Designing an antibody Fv against a UPF0033 domain protein

The target is a UPF0033 domain-containing protein from Bacillota: MEKVDVRGLSCPMPVIKTKKILDQGVKELLVIGTSSVSKENVSKLARSSGYQVTMKVDAKNEWEMELRK

The starting antibody, numbered sequentially along each chain: VH: QVQLQQSGPRLVRPSQTLSLTCAISGDTIGSDGVLLSWIRQSPSRGLEWLGRTMWLEFTINDYAVSVKSRITVNPDTSRNQFTLQLNSVTPEDTALYYCAREIVEEDGDYTEAFVYWGQGTLVTVSS VL: QSALTQPASVSGSPGQSITISCTGTSSDVGYNDGLNWYQQHPDKAPKVLLYEVDKRGSGVSSRFSGSKSGNTASLTISGLQAEDQADYHCSSSDRDGFHVFGGGTKLTVL

Structure prediction before any mutation:
Amino acid sequence: MEKVDVRGLSCPMPVIKTKKILDQGVKELLVIGTSSVSKENVSKLARSSGYQVTMKVDAKNEWEMELRK
Amino acid sequence: QVQLQQSGPRLVRPSQTLSLTCAISGDTIGSDGVLLSWIRQSPSRGLEWLGRTMWLEFTINDYAVSVKSRITVNPDTSRNQFTLQLNSVTPEDTALYYCAREIVEEDGDYTEAFVYWGQGTLVTVSS
Amino acid sequence: QSALTQPASVSGSPGQSITISCTGTSSDVGYNDGLNWYQQHPDKAPKVLLYEVDKRGSGVSSRFSGSKSGNTASLTISGLQAEDQADYHCSSSDRDGFHVFGGGTKLTVL
């Protein structure tokens, strides 16, 4: 499964970088981040792009989000 | 060349809504990666970022925690402008208000700083 | 959101070098390199000097340089000139992308 690590980036760069990868047409992606703001925005982007969103990790300063189409 | 032109009232009474408009030329609101913010400046608080809007297949709005319960930023793609609404103002909201645009590079890890600024609007909140 | 700490004022003579500090926390200045500096002359909007700690904005003299260590960033102005007399602001983008500004530093060129 392809993955993108958006930890250490300032919003909105996490959602921008994720969109760049989703635009390539990948069927599965793991996104790794820290910000609750980026988590919400990446989730919204993924759903609007037709992906199913599953949280693999959803802790206080760490999240991992699996996107499947 | 990107230019930002502000308009709106300069006097607002306490408890009312402060509304300002920023018209943009040289760029298109609703294009990918166009980030637009409101920033205010006062002698007591210095520069203070209030919030931003961007379009990435949908509108994303982010607001500073200090004003999140009172602020709305609305893009208007048909007029190529965006607005600030700040509800329930007090004299503490008296400030010079700026709209500003960040530069976003697709390959960067961070947005570039606020490169383009409006001319500023001094808003006084007073009885 | 917390303001970043800057000295209220600094001064220097033409030709000297000065440094303005900007101190934040591990959630902003210490979190990432989204750290910027702005110059503001009276009655004008701020103008970008540096972004991403040490990258100069368009048309900015190499006399302006930046650095960061831990939670503290520095703007250094070498070869001070009269036109450098202005207010200087730092800002940081925290992990949520919220911009936090310093209180500003008034530079007087004597």
């Amino acid at each position: 499964m392809e993955k993108v690590d958006v930890r250490g980036l300032s919003c909105p760069m996490p959602v921008i970088k994720t969109k760049k990868i989703l635009d390539q047409g990948v069927k599965e992606l793991l996104v790794i981040g820290t910000s609750s703001v980026s988590k919400e925005n990446v989730s919204k982007l993924a759903r609007s792009s037709g992906y199913q969103v599953t949280m693999k990790v959803d802790a206080k300063n760490e999240w991992e989000m699996e996107l499947r189409k | 060349q990107v230019q930002l032109q502000q308009s709106g009232p300069r006097l607002v009474r306490p408890s009312q809504t402060l509304s300002l408009t920023c018209a943009i030329s040289g760029d298109t609101i609703g294009s990918d990666g166009v980030l637009l913010s409101w920033i205010r400046q006062s002698p007591s608080r210095g520069l203070e970022w209030l919030g931003r809007t961007m379009w990435l297949e949908f509108t994303i709005n982010d607001y500073a925690v200090s004003v999140k319960s009172r602020i709305t930023v609305n893009p208007d793609t048909s007029r190529n402008q965006f607005t600030l609404q700040l509800n329930s103002v007090t004299p503490e909201d008296t400030a010079l208000y700026y709209c500003a645009r960040e530069i976003v590079e697709e390959d960067g890890d961070y947005t570039e700083a606020f490169v383009y600024w409006g001319q500023g609007t001094l808003v006084t909140v007073s009885s | 959101q917390s303001a970043l700490t800057q000295p209220a004022s600094v001064s220097g003579s033409p030709g000297q070098s000065i440094t303005i500090s900007c101190t934040g926390t591990s959630s902003d200045v210490g979190y990432n390199d989204g750290l910027n500096w702005y110059q503001q002359h009276p009655d004008k909007a701020p103008k970008v000097l540096l972004y991403e700690v040490d990258k100069r904005g368009s048309g900015v003299s190499s006399r302006f340089s930046g650095s960061k260590s831990g939670n503290t960033a520095s703007l250094t102005i070498s070869g001070l000139q009269a036109e450098d007399q202005a207010d200087y602001h730092c800002s940081s983008s925290d992990r949520d992308g919220f911009h936090v500004f310093g209180g500003g530093t008034k530079l007087t060129v004597l």

Every structure and every effect on binding described here comes from a computer prediction, not a measurement.

1. What happens if we change F to Q at heavy position 58, along with Y to S at light position 31, D to T at light 94 and R to T at light 95? Heavy F58 rests on target K44 and L45, light Y31 meets target G8, light D94 grazes target S10, and light R95 contacts target S35 and N61. The variant ranks worse, so the starting design stays. The antibody cannot be placed reliably on the target, leaving no contacts to show which mutation is responsible.

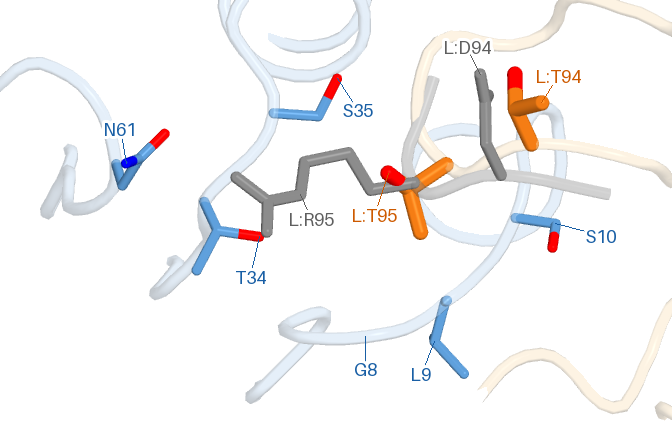
Light R to T at 95 and D to T at 94 near target S10, S35 and N61, with old side chains gray, new ones orange and target residues blue. The close-ups each come from a single predicted structure, whose polar contacts are dashed; the text counts only contacts that most of the models share.

2. How about M to Y at heavy position 54, where methionine lies against target P12 and I16? This comes out ahead in the prediction and becomes the running best. Tyrosine keeps only the P12 contact, and heavy D32 and E57 lose their salt bridges to target K19. Aromatic rings often sit well against proline, which may outweigh those losses.

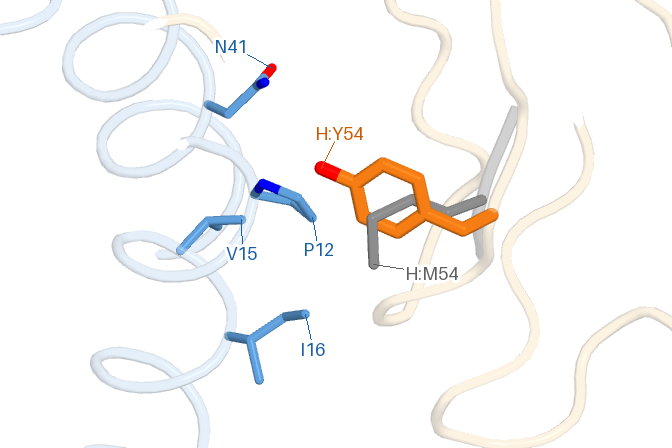
Heavy M to Y at 54, with target P12, V15, I16 and N41.

3. What follows from G to Q at heavy position 108 and D to Y at heavy 109? The glycine's backbone hydrogen-bonds to target K17, while the aspartate forms a salt bridge with that lysine, touches target L9 and pairs backbones with target S10. The mutations are predicted to diminish binding sharply and are dropped. Both new residues merely brush the target, and light Y31 and R95 lose hydrogen bonds too. Added bulk, lost flexibility or lost charge could each unseat this loop.

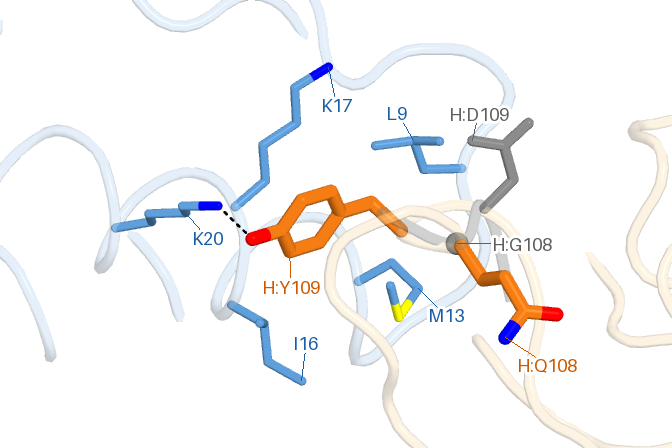
Heavy G to Q at 108 and D to Y at 109, with target L9, M13 and K17.

4. Where do F to L at heavy position 58 and R to I at light position 95 take us? The phenylalanine leans on target K44, L45 and S48. The arginine lies against target T34 and S35 and makes a backbone hydrogen bond with target C11. The pair is predicted to be advantageous, and both are carried forward. Each new residue keeps its predecessor's contacts, heavy I60 gains target V15 and N41, and heavy E57 no longer sits near the like charge of target D23. Compact hydrophobic side chains may let the loops settle better, though neither mutation can take the credit alone.

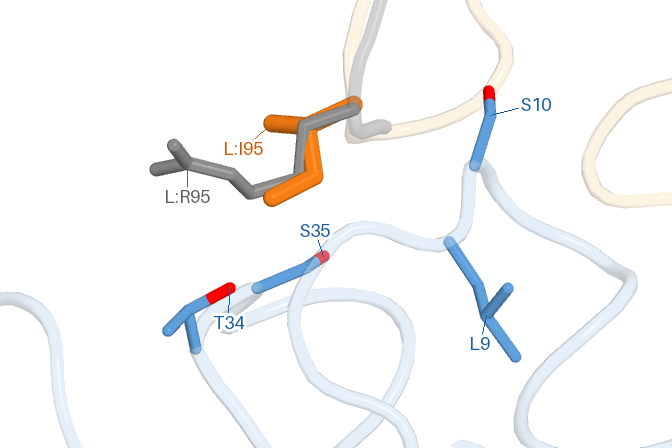
Light R to I at 95, with target L9, S10, T34 and S35.

5. Suppose we change L to E at heavy position 58 and D to Q at light position 94: what then? The leucine covers target K44, L45 and S48, and the aspartate's backbone bonds to target S10. The result falls far behind the running best in the prediction. Light Q94 keeps the backbone bond, but heavy E58 finds no lasting partner and the antibody shifts. Although target K44 offers an opposite charge, this helical patch seems to prefer a hydrophobic neighbor. The light mutation may also contribute.

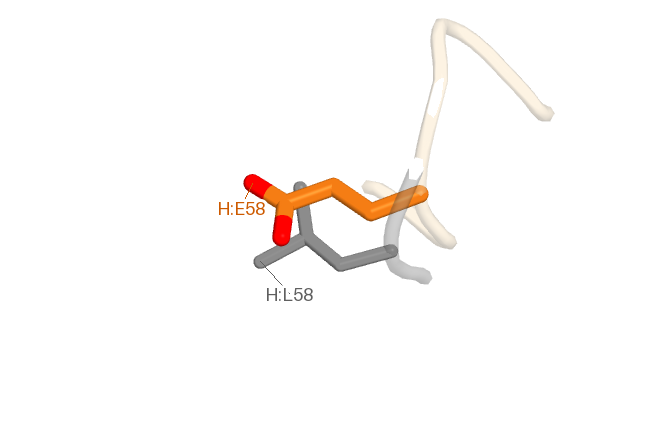
Heavy L to E at 58, with the previous binder overlaid on the new pose and no target residue near enough to draw.

6. What does I to Q at heavy position 60 do, given that isoleucine touches target V15 and N41? It is predicted to be severely damaging, so isoleucine stays. Glutamine holds no stable contact, the pose moves, and heavy L58 comes away from target K44. Because this mutation stands alone, it is good evidence that the site favors a nonpolar side chain, probably to cover the target's valine.

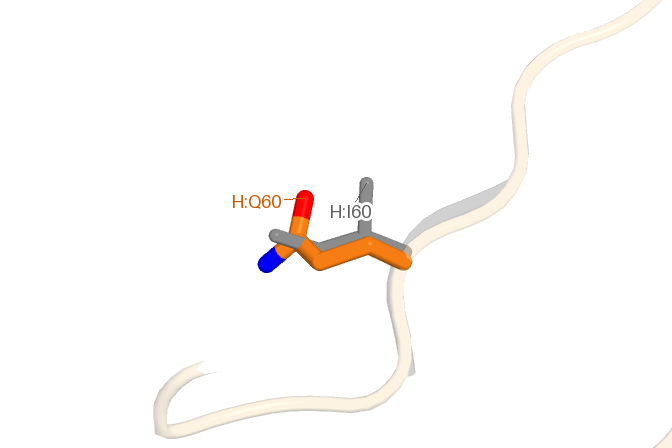
Heavy I to Q at 60, with the previous binder superimposed on the new pose and no target residue in drawing range.

7. How does the design respond to L to R at heavy position 56 and N to L at light position 32? Heavy L56 nestles against target V15, I16 and K19, whereas light N32 only skims target S10. It ranks much worse, and neither mutation is kept. The arginine forms a salt bridge with target D23 and light L32 finds no steady partner, while the antibody shifts and heavy E106 loses its bridge to target K20. A new charge pair apparently does not replace leucine's fit against this helix.

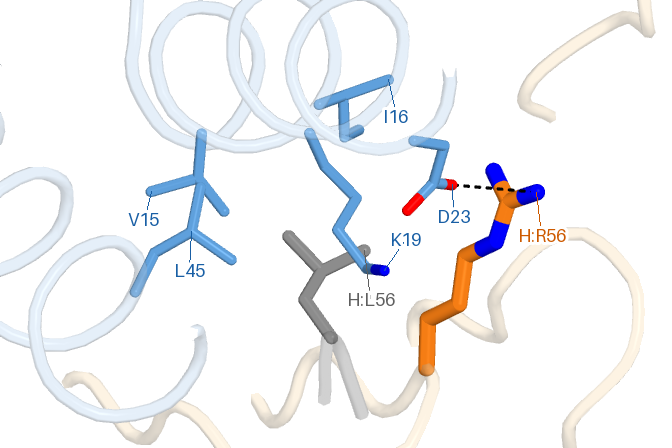
Heavy L to R at 56, with target V15, I16, K19 and D23.

8. What would you expect from G to F at light position 97, where glycine makes only glancing contact with target S10 and C11? The prediction puts it far behind, and glycine remains. No dependable pose emerges, so any explanation is tentative: the ring may have no room, or the loop may need a backbone shape that glycine adopts easily.

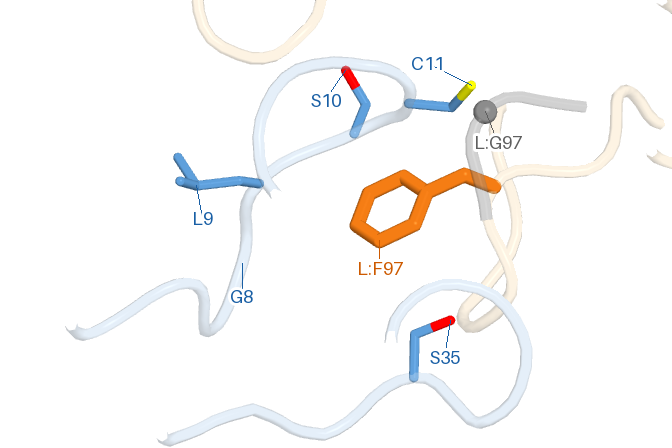
Light G to F at 97, with target S10, C11 and S35.

9. And S to M at light position 93, where serine just reaches target S10? This is predicted to diminish binding greatly and is discarded. Methionine does make fuller contact with S10, but heavy L58 leaves target K44 and heavy E106 loses its salt bridge to target K20. The longer side chain may gain its local contact by nudging other loops out of place.

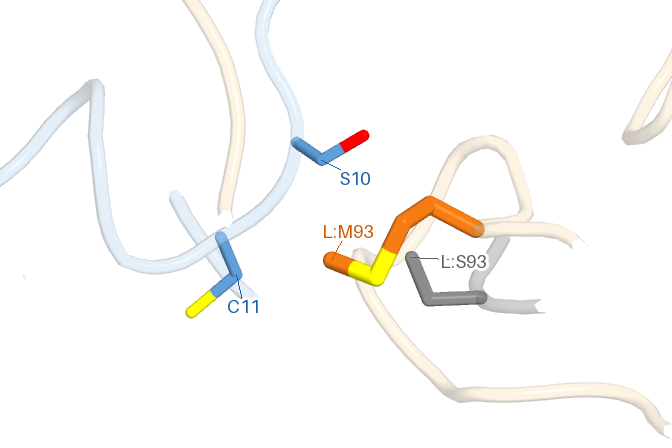
Light S to M at 93, with target S10 and C11.

10. What comes of L to I at heavy position 35 together with V to D at heavy 115? The leucine sits against target P12, and the valine has no regular contact with the target. The pair is predicted to boost binding and joins the running best. Heavy I35 only grazes target P12 and I16, and heavy D115 makes no steady contact, so direct interactions explain little. Heavy D109 regains its salt bridge to target K17, perhaps reflecting an indirect effect on loop shape.

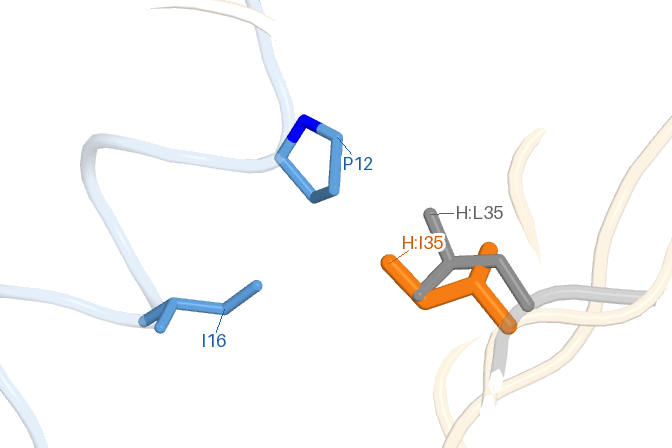
Heavy L to I at 35, with target P12 and I16.

11. Which way do V to A at heavy position 34 and N to M at light position 32 move the design? The valine has no consistent target partner, and the asparagine lightly touches target S10. The variant ranks worse, leaving the running best unchanged. Neither new residue engages the target. Elsewhere, heavy Y54 gains a hydrogen bond to target N41, while heavy D107 and light Y31 lose theirs to target K17 and G8. This mixed exchange offers no clear cause.

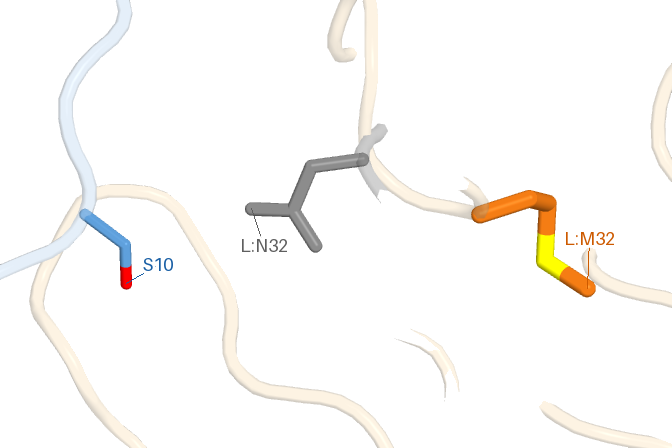
Light N to M at 32, with target S10.

12. What is the effect of D to I at light position 94, whose backbone hydrogen-bonds to target S10? It is predicted to be highly damaging, and aspartate is retained. Isoleucine only brushes S10, and neighboring light I95 loses its backbone bond with target C11. A side chain can matter even when the backbone makes the contact, and here aspartate probably helps hold the loop in a suitable shape.

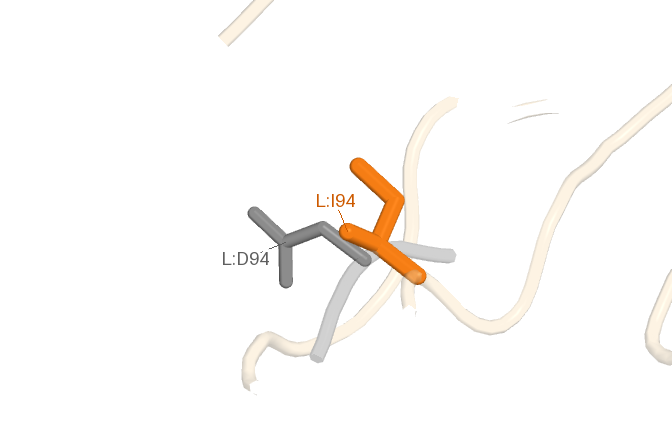
Light D to I at 94, with no target residue close enough to appear.

13. What if R to Y at heavy position 52 accompanies S to T at light position 93, D to P at light 94 and F to W at light 98? Heavy R52 skims target C11 and P12, light S93 grazes target S10, light D94 bonds to that serine, and light F98 rests on target V37. The combination ranks far worse and is set aside. Heavy Y52 and light W98 now meet target P12, the tryptophan also bonds to target C11, and light T93 takes over the S10 bond. However, heavy L56 loses target V15 and I16, suggesting that contact with the target's loop comes at the expense of its helix.

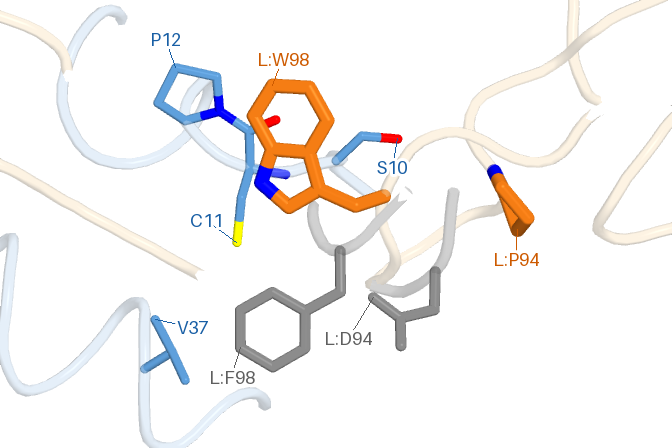
Light F to W at 98 and D to P at 94, with target S10, C11, P12 and V37.

14. How does G to I at light position 97 fare, with glycine now in faint contact with target C11? It comes out far behind in the prediction, so glycine stays again. Isoleucine makes no lasting contact, and light Y31 and D94 lose their hydrogen bonds to target G8 and S10. Taken with the phenylalanine in round 8, this suggests that the turn needs glycine's small size or flexibility.

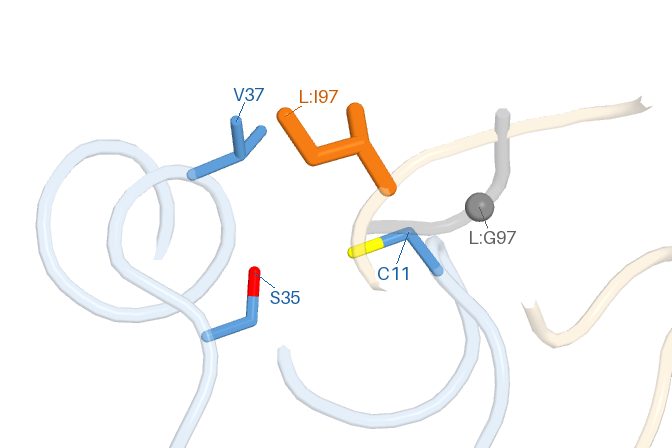
Light G to I at 97 near target C11, S35 and V37, with the previous binder overlaid on the new pose.

15. What results from E to G at heavy position 57, I to L at heavy 60, Y to K at heavy 110 and N to M at light position 32? Heavy I60 lies against target V15 and N41. The others touch only lightly: heavy E57 at target K19, L45, S48 and S49, heavy Y110 at target S10 and M13, and light N32 at target S10. The set ranks better and becomes the running best. Heavy L60 spans target V15 and K44, heavy K110 settles against target S10, heavy G57 remains marginal, and light M32 has no steady partner. The leucine and lysine contacts may help, but no mutation is isolated. Light M32 also appears in the losing pair of round 11, so its own effect is unclear.

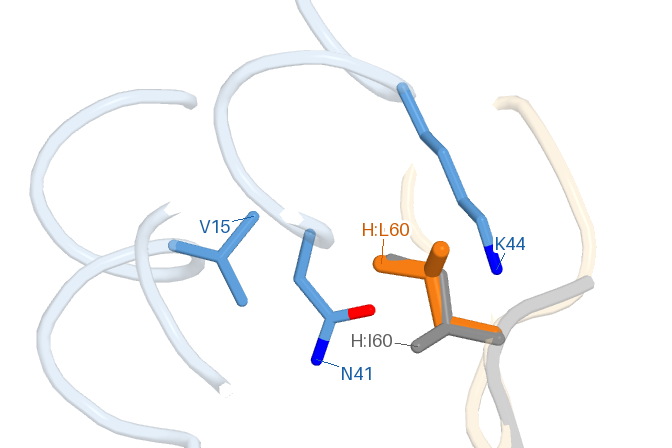
Heavy I to L at 60, with target V15, N41 and K44.

The design from round 15 is the overall best, ranking far better than the start with a confidently predicted interface. It carries heavy I35, Y54, G57, L58, L60, K110 and D115, plus light M32 and I95.

Its sequence: VH: QVQLQQSGPRLVRPSQTLSLTCAISGDTIGSDGVILSWIRQSPSRGLEWLGRTYWLGLTLNDYAVSVKSRITVNPDTSRNQFTLQLNSVTPEDTALYYCAREIVEEDGDKTEAFDYWGQGTLVTVSS VL: QSALTQPASVSGSPGQSITISCTGTSSDVGYMDGLNWYQQHPDKAPKVLLYEVDKRGSGVSSRFSGSKSGNTASLTISGLQAEDQADYHCSSSDIDGFHVFGGGTKLTVL

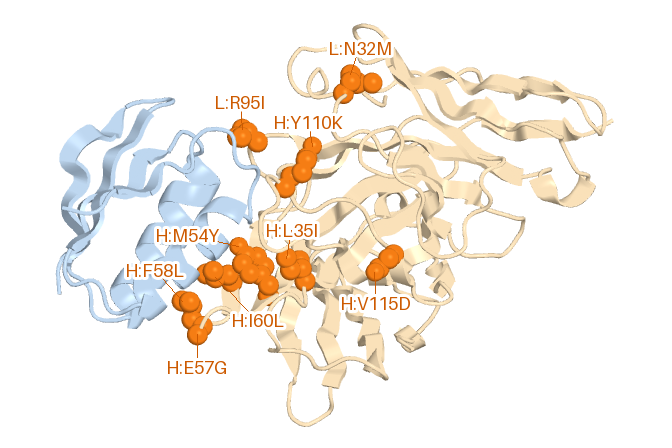
The whole final complex, with the target pale blue, the binder pale orange and side chains that differ from the start as orange spheres.

What, then, does this target want from a binder? The predictions favor a hydrophobic surface against its helices: heavy L56 on target V15, I16 and K19, heavy L58 on target K44, L45 and S48, and heavy L60 on target V15 and K44. Beside them, aromatic heavy Y54 covers target P12 and hydrogen-bonds to target N41, while acidic heavy E106 and D107 pair with target K20.

Along the target's loop from G8 to C11, the predictions favor preserving the backbone hydrogen bonds of heavy D109, light D94 and light I95, with the isoleucine adding nonpolar contact. Light D96 bonds to target S35 and joins light F98 against target V37.

They disfavor glutamine at heavy 60, bulk at light 93 or 97, and replacing light D94. On the weaker evidence of combined mutations, they also disfavor polar or charged residues at heavy 56 and 58, and larger ones at heavy 108 and 109. Throughout, a new contact tends not to pay in the predictions when it pulls the hydrophobic residues off the helices.